Client: The target is the HTH-type transcriptional regulator SarZ from Bacilli: MEKNIGRLVKKASNQLGREFDQFAKPYDLTGTQMSIIDFLSHDWKEEYFQQDIEKEFNIQRSTTTVLLQRMEKKELIYRQVSQKDARQKSVHLTQKAQDLVAECRSYFQLQEKELEERFSEDEIAIFEKILDYYVKKK

The starting nanobody, numbered sequentially along its chain, is: EVQLVESGGGLVQPGRSLTLSCAASGSTLSFHAVGWYRQAPGKQRELVAAIKGDDTNYADSVKGRFTISRDNAKNSIYLQMNSLRPEDTALYYCARSSLFYSSFGYWGQGTQVTVSS

This is the structural model for those sequences.
Amino acid sequence: MEKNIGRLVKKASNQLGREFDQFAKPYDLTGTQMSIIDFLSHDWKEEYFQQDIEKEFNIQRSTTTVLLQRMEKKELIYRQVSQKDARQKSVHLTQKAQDLVAECRSYFQLQEKELEERFSEDEIAIFEKILDYYVKKK
Amino acid sequence: EVQLVESGGGLVQPGRSLTLSCAASGSTLSFHAVGWYRQAPGKQRELVAAIKGDDTNYADSVKGRFTISRDNAKNSIYLQMNSLRPEDTALYYCARSSLFYSSFGYWGQGTQVTVSS
């Protein structure tokens, strides 16, 4: 079938992923690494843990562990004993990653602006609702 | 266009309560992280409380005194502020998360809360 919604979602995800990777490549990063840097840079929480990344990106625990190990090896993140729970280690951006935050946000801000210029507020709201249905479907 | 409108601010005595409201148009708040920030004169804007799905987060300075809630039918969020102190005096902003990046990208104009004798 030429108009397969499930296939279209996959194709759109692949296209966005390639675009993120292309932008990230000059910084020696993947698009996923840039997205994690952006996520950890938010003042939403005082401490972030691996499970926050698993939930936000909808990624399995084992995959997230490998991603974070690679980011740690690249000196983009570090772990430290949590201030609120000594049994856990929180994930933090290094200064190297902090220096990249503005570039990551600039790229994403441009993508958001382009979407808003092409589509109405109602169209974007419907799109978000449909995507959230699939993300939370169980 | 996303618009966030705060209301419910005012002048109150220490120990009293206020409820702030934020009504949204052009966006369905239940799909986003939403929250309250405040900025006192001469200070940096700081997160007070935020809600995403069923998860809530509070600044330590307000924990136990303030409660964030959401009413999806009214497309609104609220901040119940109890046991108010003079240091809670600030301009309070409602905010919604961005579409593509993690920081809050949409802001209201703010509503003033003043706590003094």
């Amino acid at each position: 079938m030429e108009k397969n919604i499930g296939r279209l979602v996959k194709k759109a995800s692949n296209q966005l992923g390639r675009e993120f990777d292309q932008f990230a490549k000059p910084y020696d990063l993947t698009g996923t690494q840039m997205s994690i840097i952006d996520f950890l840079s938010h003042d939403w929480k005082e401490e972030y843990f691996q499970q926050d990344i698993e939930k936000e990106f909808n990624i399995q625990r084992s995959t997230t562990t490998v991603l974070l190990q690679r980011m740690e090896k690249k000196e983009l993140i570090y772990r430290q004993v949590s201030q609120k729970d000594a049994r856990q280690k929180s994930v933090h951006l290094t200064q190297k990653a902090q220096d990249l935050v503005a570039e990551c946000r600039s790229y994403f801000q441009l993508q958001e602006k382009e979407l808003e210029e092409r589509f109405s507020e109602d169209e974007i709201a419907i799109f978000e609702k449909i995507l959230d249905y699939y993300v939370k479907k169980k | 266009e996303v618009q966030l409108v705060e209301s419910g601010g005012g002048l109150v005595q220490p120990g009293r309560s206020l409820t702030l409201s934020c009504a949204a148009s052009g966006s369905t708040l239940s799909f986003h992280a939403v929250g309250w920030y405040r900025q006192a004169p001469g200070k940096q804007r700081e997160l007070v409380a935020a809600i995403k799905g069923d998860d809530t987060n509070y600044a330590d300075s307000v924990k136990g005194r303030f409660t964030i809630s959401r009413d999806n039918a009214k497309n609104s969020i609220y901040l119940q502020m109890n046991s108010l102190r003079p240091e809670d005096t600030a301009l309070y902003y409602c905010a919604r998360s961005s579409l593509f990046y993690s920081s809050f990208g949409y802001w209201g104009q703010g509503t003033q809360v003043t706590v003094s004798s």

Consultant: Every structure and effect on binding here comes from computational prediction, not laboratory measurement.

Client: Rate the first round, the binder changes Tyr101→Ile + Ser102→Asn: helps, hurts, or neutral?

Consultant: It hurts predicted binding, so the start remains the baseline. There, Tyr101 rests against target Phe108 and Gln109, while Ser102 hydrogen-bonds to target Asp38 and His42. The variant has no reliable placement, and neither change can be blamed alone.

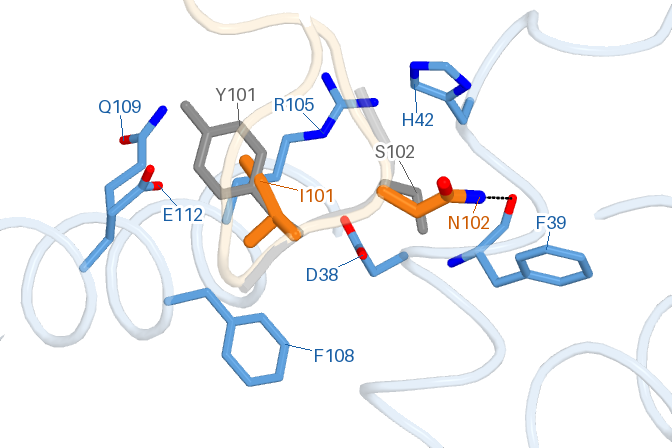
Ser102→Asn + Tyr101→Ile, with old side chains gray, new ones orange, and target residues, including Asp38, His42 and Phe108, blue. Only one of the repeated predictions is pictured each time, with dashes for its possible hydrogen bonds; some don't hold up in repeat predictions, and the text doesn't count them.

Client: Determine whether binding rises after Phe31→Gln + Leu99→Tyr.

Consultant: Yes, it is predicted to rise, making this the baseline. Tyr99, in CDR3, keeps the backbone hydrogen bond to target Glu112 and the contact with Ile124, trading Glu116 for Leu115 and Glu128. Its ring may cover this helical surface better. But Gln31 also settles against target Asp132, which phenylalanine only grazes, so either change could contribute.

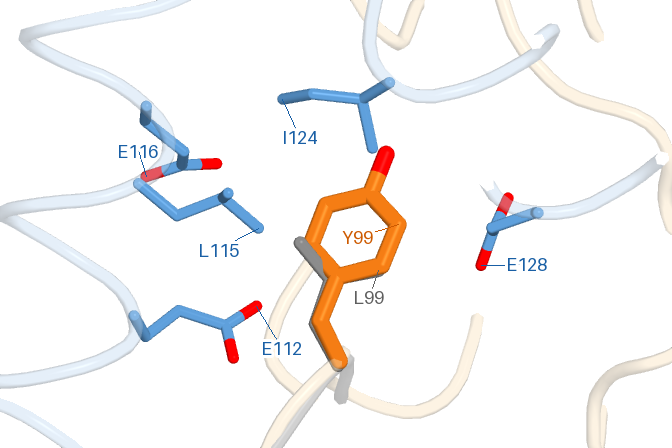
Leu99→Tyr among target Glu112, Leu115, Ile124 and Glu128.

Client: Does the Gln31→Phe + Lys52→Tyr variant hold on more tightly?

Consultant: Seemingly not; its modelled grip stays similar, and the baseline stands. Phe31 adds contact with target Glu128. In CDR2, Tyr52 replaces a salt bridge to target Glu56 with a hydrogen bond, stays against Trp44 and reaches Phe39. The added surface may just offset the lost charge pair.

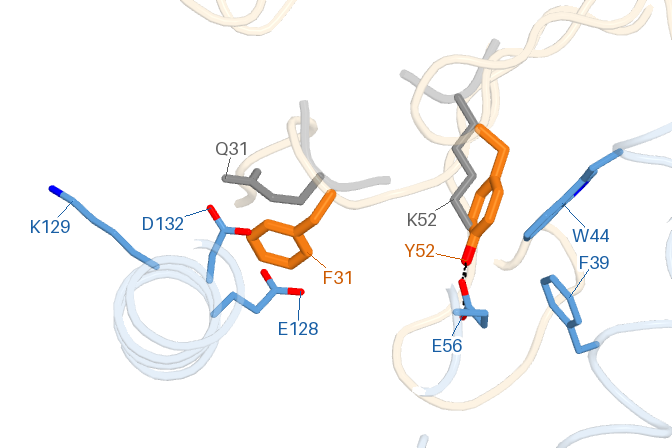
Lys52→Tyr + Gln31→Phe with target Trp44, Glu56, Glu128 and Asp132.

Client: How does Ala50→Val + Tyr99→Arg + Phe100→Ser rate?

Consultant: It hurts badly in the prediction and is dropped, with no convincing bound structure. In the baseline, Ala50 touches target Trp44, and Phe100 lies against target Phe108, Gln111, Glu112 and Leu115. Swapping adjacent CDR3 rings for polar side chains plausibly strips away important nonpolar contact.

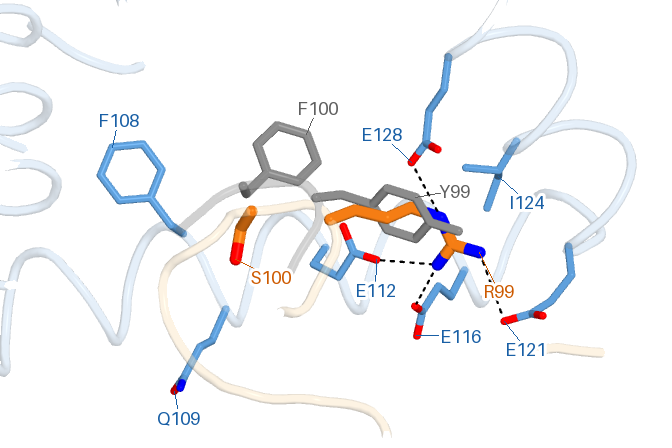
Tyr99→Arg + Phe100→Ser with target Phe108, Glu112 and Ile124.

Client: Does binding rise after His32→Lys + Asn57→Phe + Tyr99→Val?

Consultant: No, computed binding falls sharply, so the baseline holds. At risk are His32's hydrogen bond to target Glu128, Asn57's to the backbone of target Trp44, and Tyr99's broad contact. Valine may be too short, but without a trustworthy pose the cause stays open.

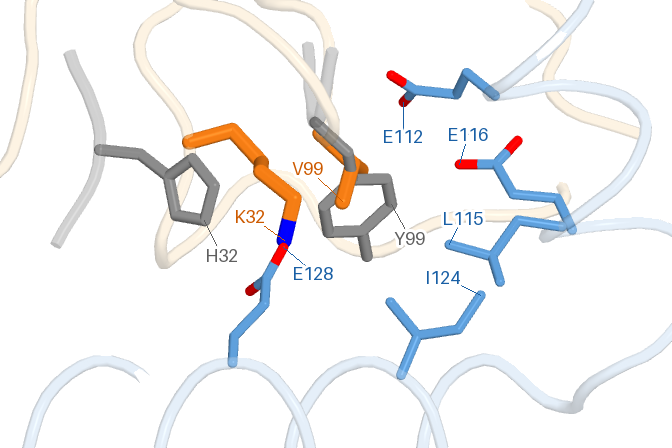
Tyr99→Val + His32→Lys with target Leu115, Ile124 and Glu128.

Client: Is the hold tighter with Lys52→Ala + Asp55→Ser + Tyr101→Phe + Ser102→Val?

Consultant: Seemingly not; the predicted grip loosens, and nothing carries forward. Ala52 loses the salt bridge to target Glu56, Ser55 leaves target Trp44, and Phe101 retains only target Phe108. Val102 gains nonpolar contacts but lacks serine's hydroxyl for bonding to target Asp38. The polar losses may outweigh that gain.

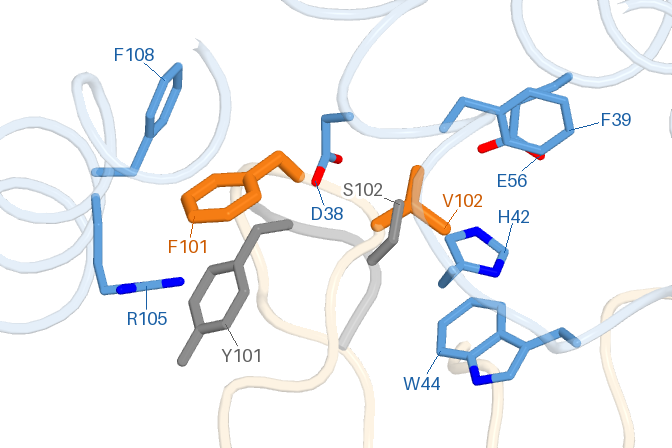
Ser102→Val + Tyr101→Phe with target Asp38, His42, Trp44 and Phe108.

Client: Rate Tyr99→Asp + Tyr101→Leu + Ser102→Leu: helps, hurts, or neutral?

Consultant: It is predicted to hurt greatly and is discarded. No dependable complex emerges, but Asp99 would bring negative charge near target Glu112 and Glu128, and Leu102 would put nonpolar bulk where serine bonds to target Asp38. Both are plausible liabilities.

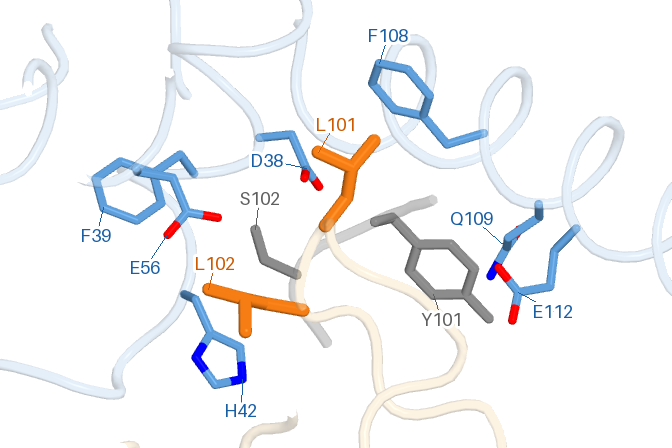
Tyr101→Leu + Ser102→Leu, laid onto the earlier design's pose, with target Asp38, His42 and Phe108.

Client: Determine whether binding rises with Asn57→Ser + Ser98→Thr + Phe100→Asn.

Consultant: No, it falls steeply in the model, leaving the baseline unchanged and the variant's placement uncertain. Ser98 only brushes target Glu112, whereas Asn57 bonds to target Trp44 and Phe100 meets target Phe108 and Leu115. Polar asparagine probably suits that last patch poorly, though this round doesn't isolate it.

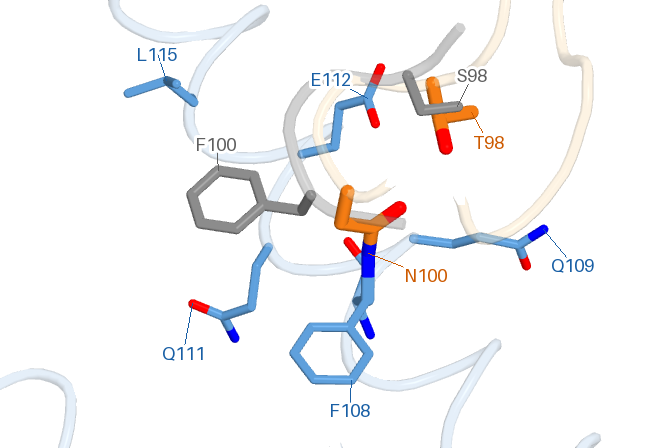
Phe100→Asn + Ser98→Thr with target Phe108, Glu112 and Leu115.

Client: Does Gln31→Phe + His32→Tyr + Lys52→Tyr + Tyr101→Gly grip more tightly?

Consultant: Seemingly yes, by prediction, and it becomes the baseline. Tyr32 keeps a hydrogen bond to target Glu128 and also leans against it, as does Phe31. Tyr52 touches target Trp44 and bonds to Glu56. Gly101 gives up nearly all of tyrosine's contacts, so that ring appears dispensable here. Since the changes at 31 and 52 are neutral as a pair, the gain likely involves 32, 101 or the combination.

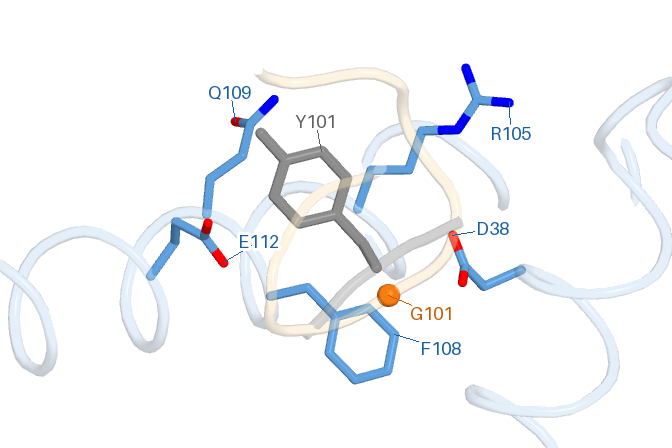
Tyr101→Gly with target Asp38, Arg105, Phe108, Gln109 and Glu112.

Client: Is Asp54→Gly + Ser98→Gly + Phe100→Met helpful, harmful, or neutral?

Consultant: Neutral, as computed, so it isn't adopted. Binder position 54 has no lasting contact either way, and 98 still just skims target Glu112. Met100 loses target Phe108 but keeps Gln111, Leu115 and the backbone bond to Glu112, suggesting that a flexible hydrophobic chain can replace the ring.

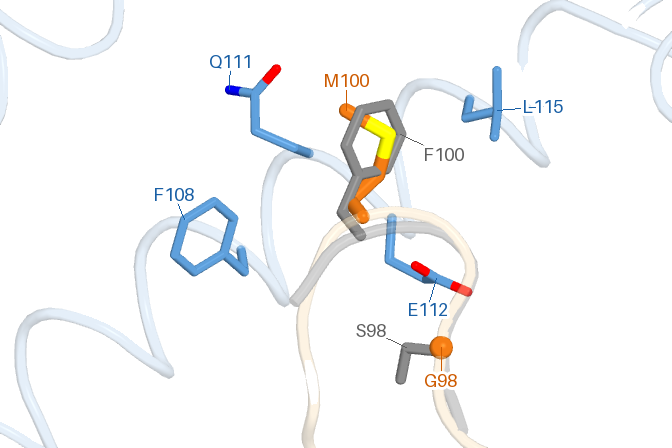
Phe100→Met + Ser98→Gly with target Phe108, Gln111, Glu112 and Leu115.

Client: Does binding rise after Tyr52→Lys + Ser97→Gln + Tyr99→Trp?

Consultant: No, it is predicted to fall, and the baseline stays. Lys52 regains the salt bridge to target Glu56 and Trp99 adds a hydrogen bond to target Glu128, but binder positions 97 and 102 lose touch with target Trp44. Those losses may matter more than the new bonds.

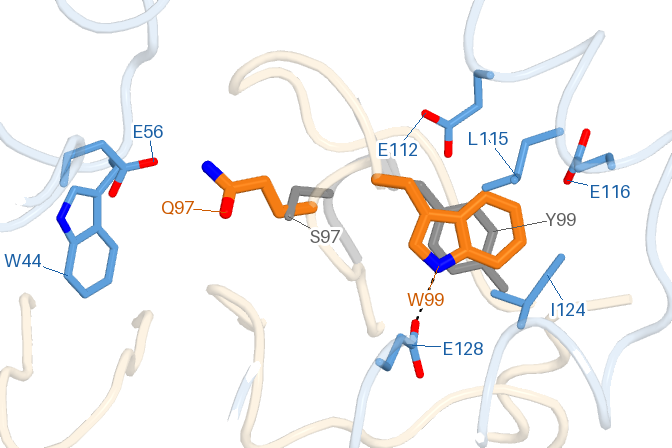
Tyr99→Trp + Ser97→Gln with target Trp44, Glu56, Glu112 and Glu128.

Client: Does the Ser98→Gly + Tyr99→Leu + Gly101→Tyr variant hold on better?

Consultant: Seemingly not; its computed grip loosens, and it is set aside. Leu99 doesn't reach target Leu115. Tyr101 recovers target Phe108, Gln109 and Glu112, but neighbouring Ser102 loses its backbone bond to target His42. Position 98 stays peripheral. This fits a preference for Tyr99, Gly101 or both.

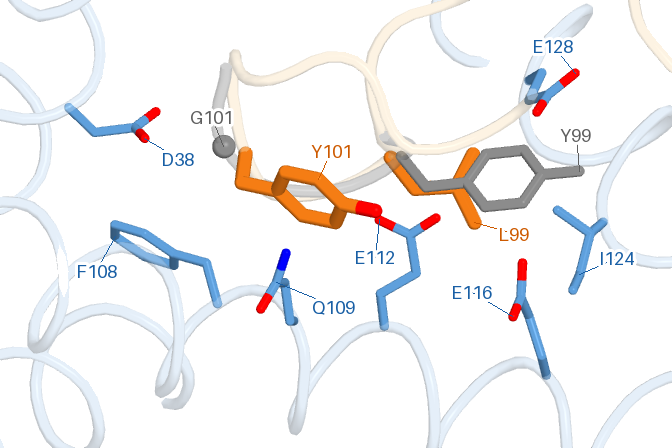
Tyr99→Leu + Gly101→Tyr with target Phe108, Gln109, Glu112 and Ile124.

Client: Rate Ser98→Gly + Phe100→Met + Gly105→Ala.

Consultant: It helps predicted binding and becomes the baseline. Met100 again keeps target Gln111, Glu112 and Leu115, and binder Ser25 gains a hydrogen bond to target Glu121. This differs from the neutral methionine round only by having Ala105 and retaining Asp54. Neither steadily touches the target, so their contacts don't explain the gain; an effect on loop shape is possible.

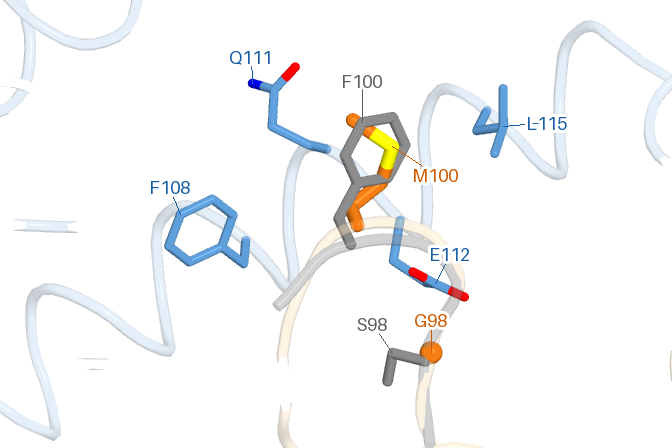
Phe100→Met + Ser98→Gly beside target Phe108, Gln111, Glu112 and Leu115.

Client: Determine whether binding rises after Ala33→Val + Tyr52→Phe + Ser97→Lys + Ser103→Ile.

Consultant: No, modelled binding drops far below the baseline, which stays, and no credible pose appears. Ala33, Tyr52 and Ser97 all adjoin target Trp44, so valine and lysine may crowd it. Phe52 and Ile103 also lack the hydroxyls that bond to target Glu56 and Arg105, respectively.

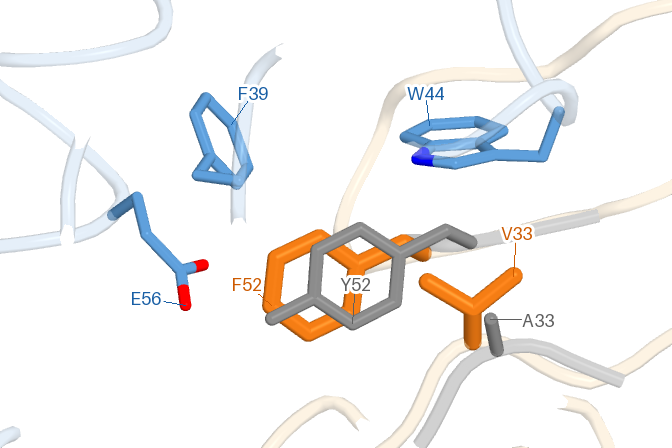
Tyr52→Phe + Ala33→Val with target Phe39, Trp44 and Glu56.

Client: Is the grip tighter with Phe31→Tyr + Ser103→Glu?

Consultant: Seemingly not; it is predicted to stay similar, so neither change is kept. Tyr31 meets target Glu128 and Asp132 just as phenylalanine does. Position 103 switches its hydrogen bond from target Arg105 to Gln109, perhaps an even trade.

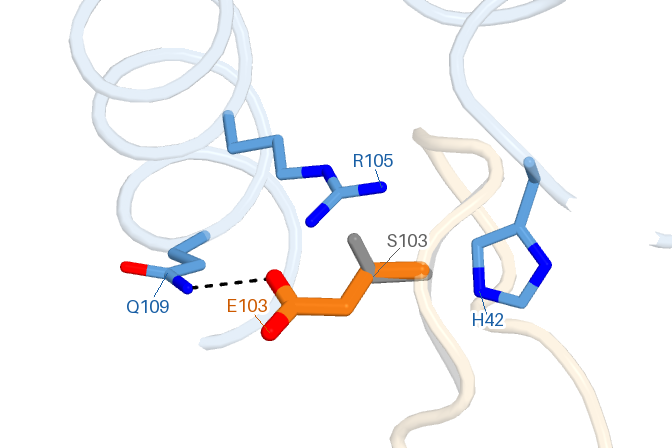
Ser103→Glu with target His42, Arg105 and Gln109.

Client: Does Tyr52→Lys + Ser97→Glu + Met100→Phe + Ser103→Gly help, hurt, or do neither?

Consultant: It hurts in the model, and the baseline remains. Phe100 regains target Phe108, but Lys52 pairs with target Glu56 without covering Trp44, and Gly103 exchanges the bond to target Arg105 for a backbone bond to His42. Glu97 sits near the similarly charged target Glu56, so repulsion may contribute.

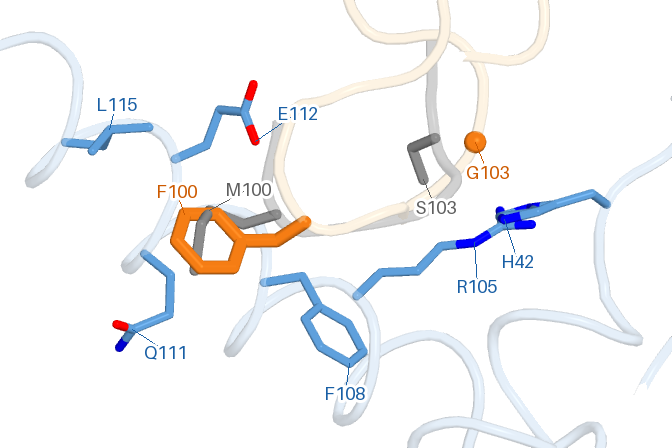
Met100→Phe + Ser103→Gly with target His42, Arg105, Phe108 and Leu115.

Client: Does binding rise after Phe31→Ser + Tyr106→Asp?

Consultant: No, a large fall is predicted, and the variant is dropped without a reliable bound structure. In the baseline, Phe31 covers target Glu128 and Asp132, while Tyr106 lies against and hydrogen-bonds to target Glu112 and Glu116. Serine offers less surface, and those glutamates would probably repel aspartate.

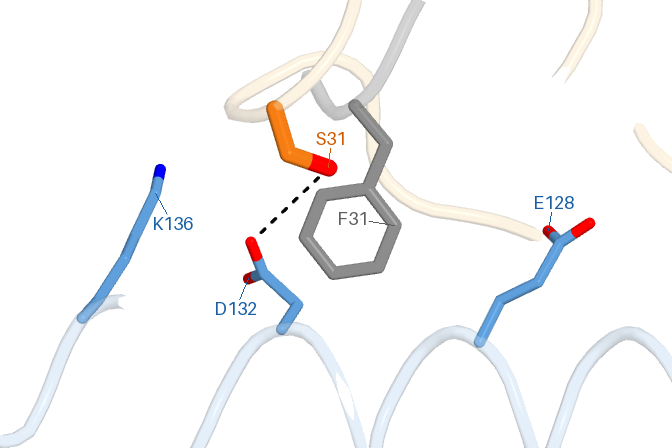
Phe31→Ser with target Glu128, Asp132 and Lys136.

Client: Does the Ser27→Lys + Tyr106→Asn variant hold on more tightly?

Consultant: Seemingly not; its predicted grip loosens greatly, so the baseline stands. Lys27 touches target Glu121 in place of serine's bond to Glu128. Asn106 loses both of tyrosine's glutamate partners, and Met100 loses target Leu115 and its backbone bond to Glu112. Tyr106 may brace CDR3, though it is never changed alone.

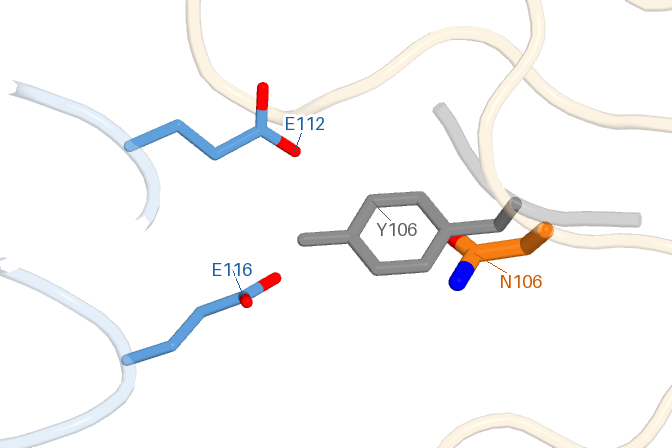
Tyr106→Asn with target Glu112 and Glu116.

Client: Which design is best overall?

Consultant: The baseline formed by Ser98→Gly + Phe100→Met + Gly105→Ala, which also carries Tyr32, Tyr52, Tyr99 and Gly101, with the original Phe31 restored. It is predicted to bind far better than the start, with moderate confidence in its interface: EVQLVESGGGLVQPGRSLTLSCAASGSTLSFYAVGWYRQAPGKQRELVAAIYGDDTNYADSVKGRFTISRDNAKNSIYLQMNSLRPEDTALYYCARSGYMGSSFAYWGQGTQVTVSS

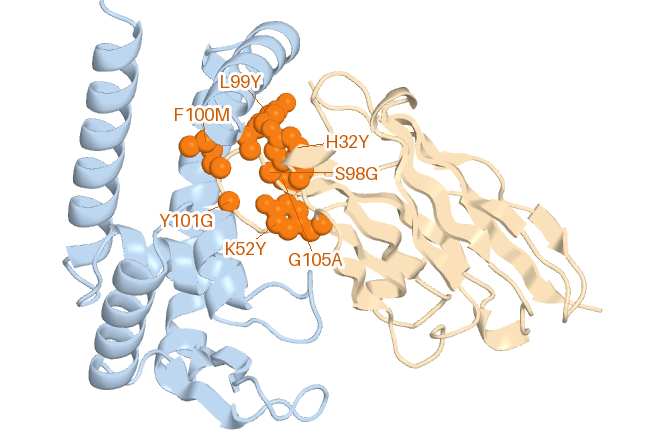
The whole final complex, with the target pale blue, the binder pale orange and side chains that differ from the start as orange spheres.

Client: What does this target want from a binder?

Consultant: The predictions favor uncharged side chains that cover a largely acidic surface and offer it hydrogen bonds. In CDR3, that means tyrosine at 99 and hydrophobic methionine or phenylalanine at 100, both against target Leu115 with backbone bonds to Glu112. They also favor Ser102 at target Asp38 and His42, and Tyr106 across target Glu112 and Glu116. Binder position 101 can do without a side chain.

Elsewhere, they favor rings at binder 31 and 32 near target Glu128, Tyr52 at target Trp44 and Glu56, and small residues at binder 33 and 97 beside that tryptophan.

They disfavor acids facing the target's glutamates, small or charged residues at 99, small polar ones at 100, crowding around target Trp44, and losing binder Ser102 or Tyr106. Every round combines changes, so each of these preferences remains an inference.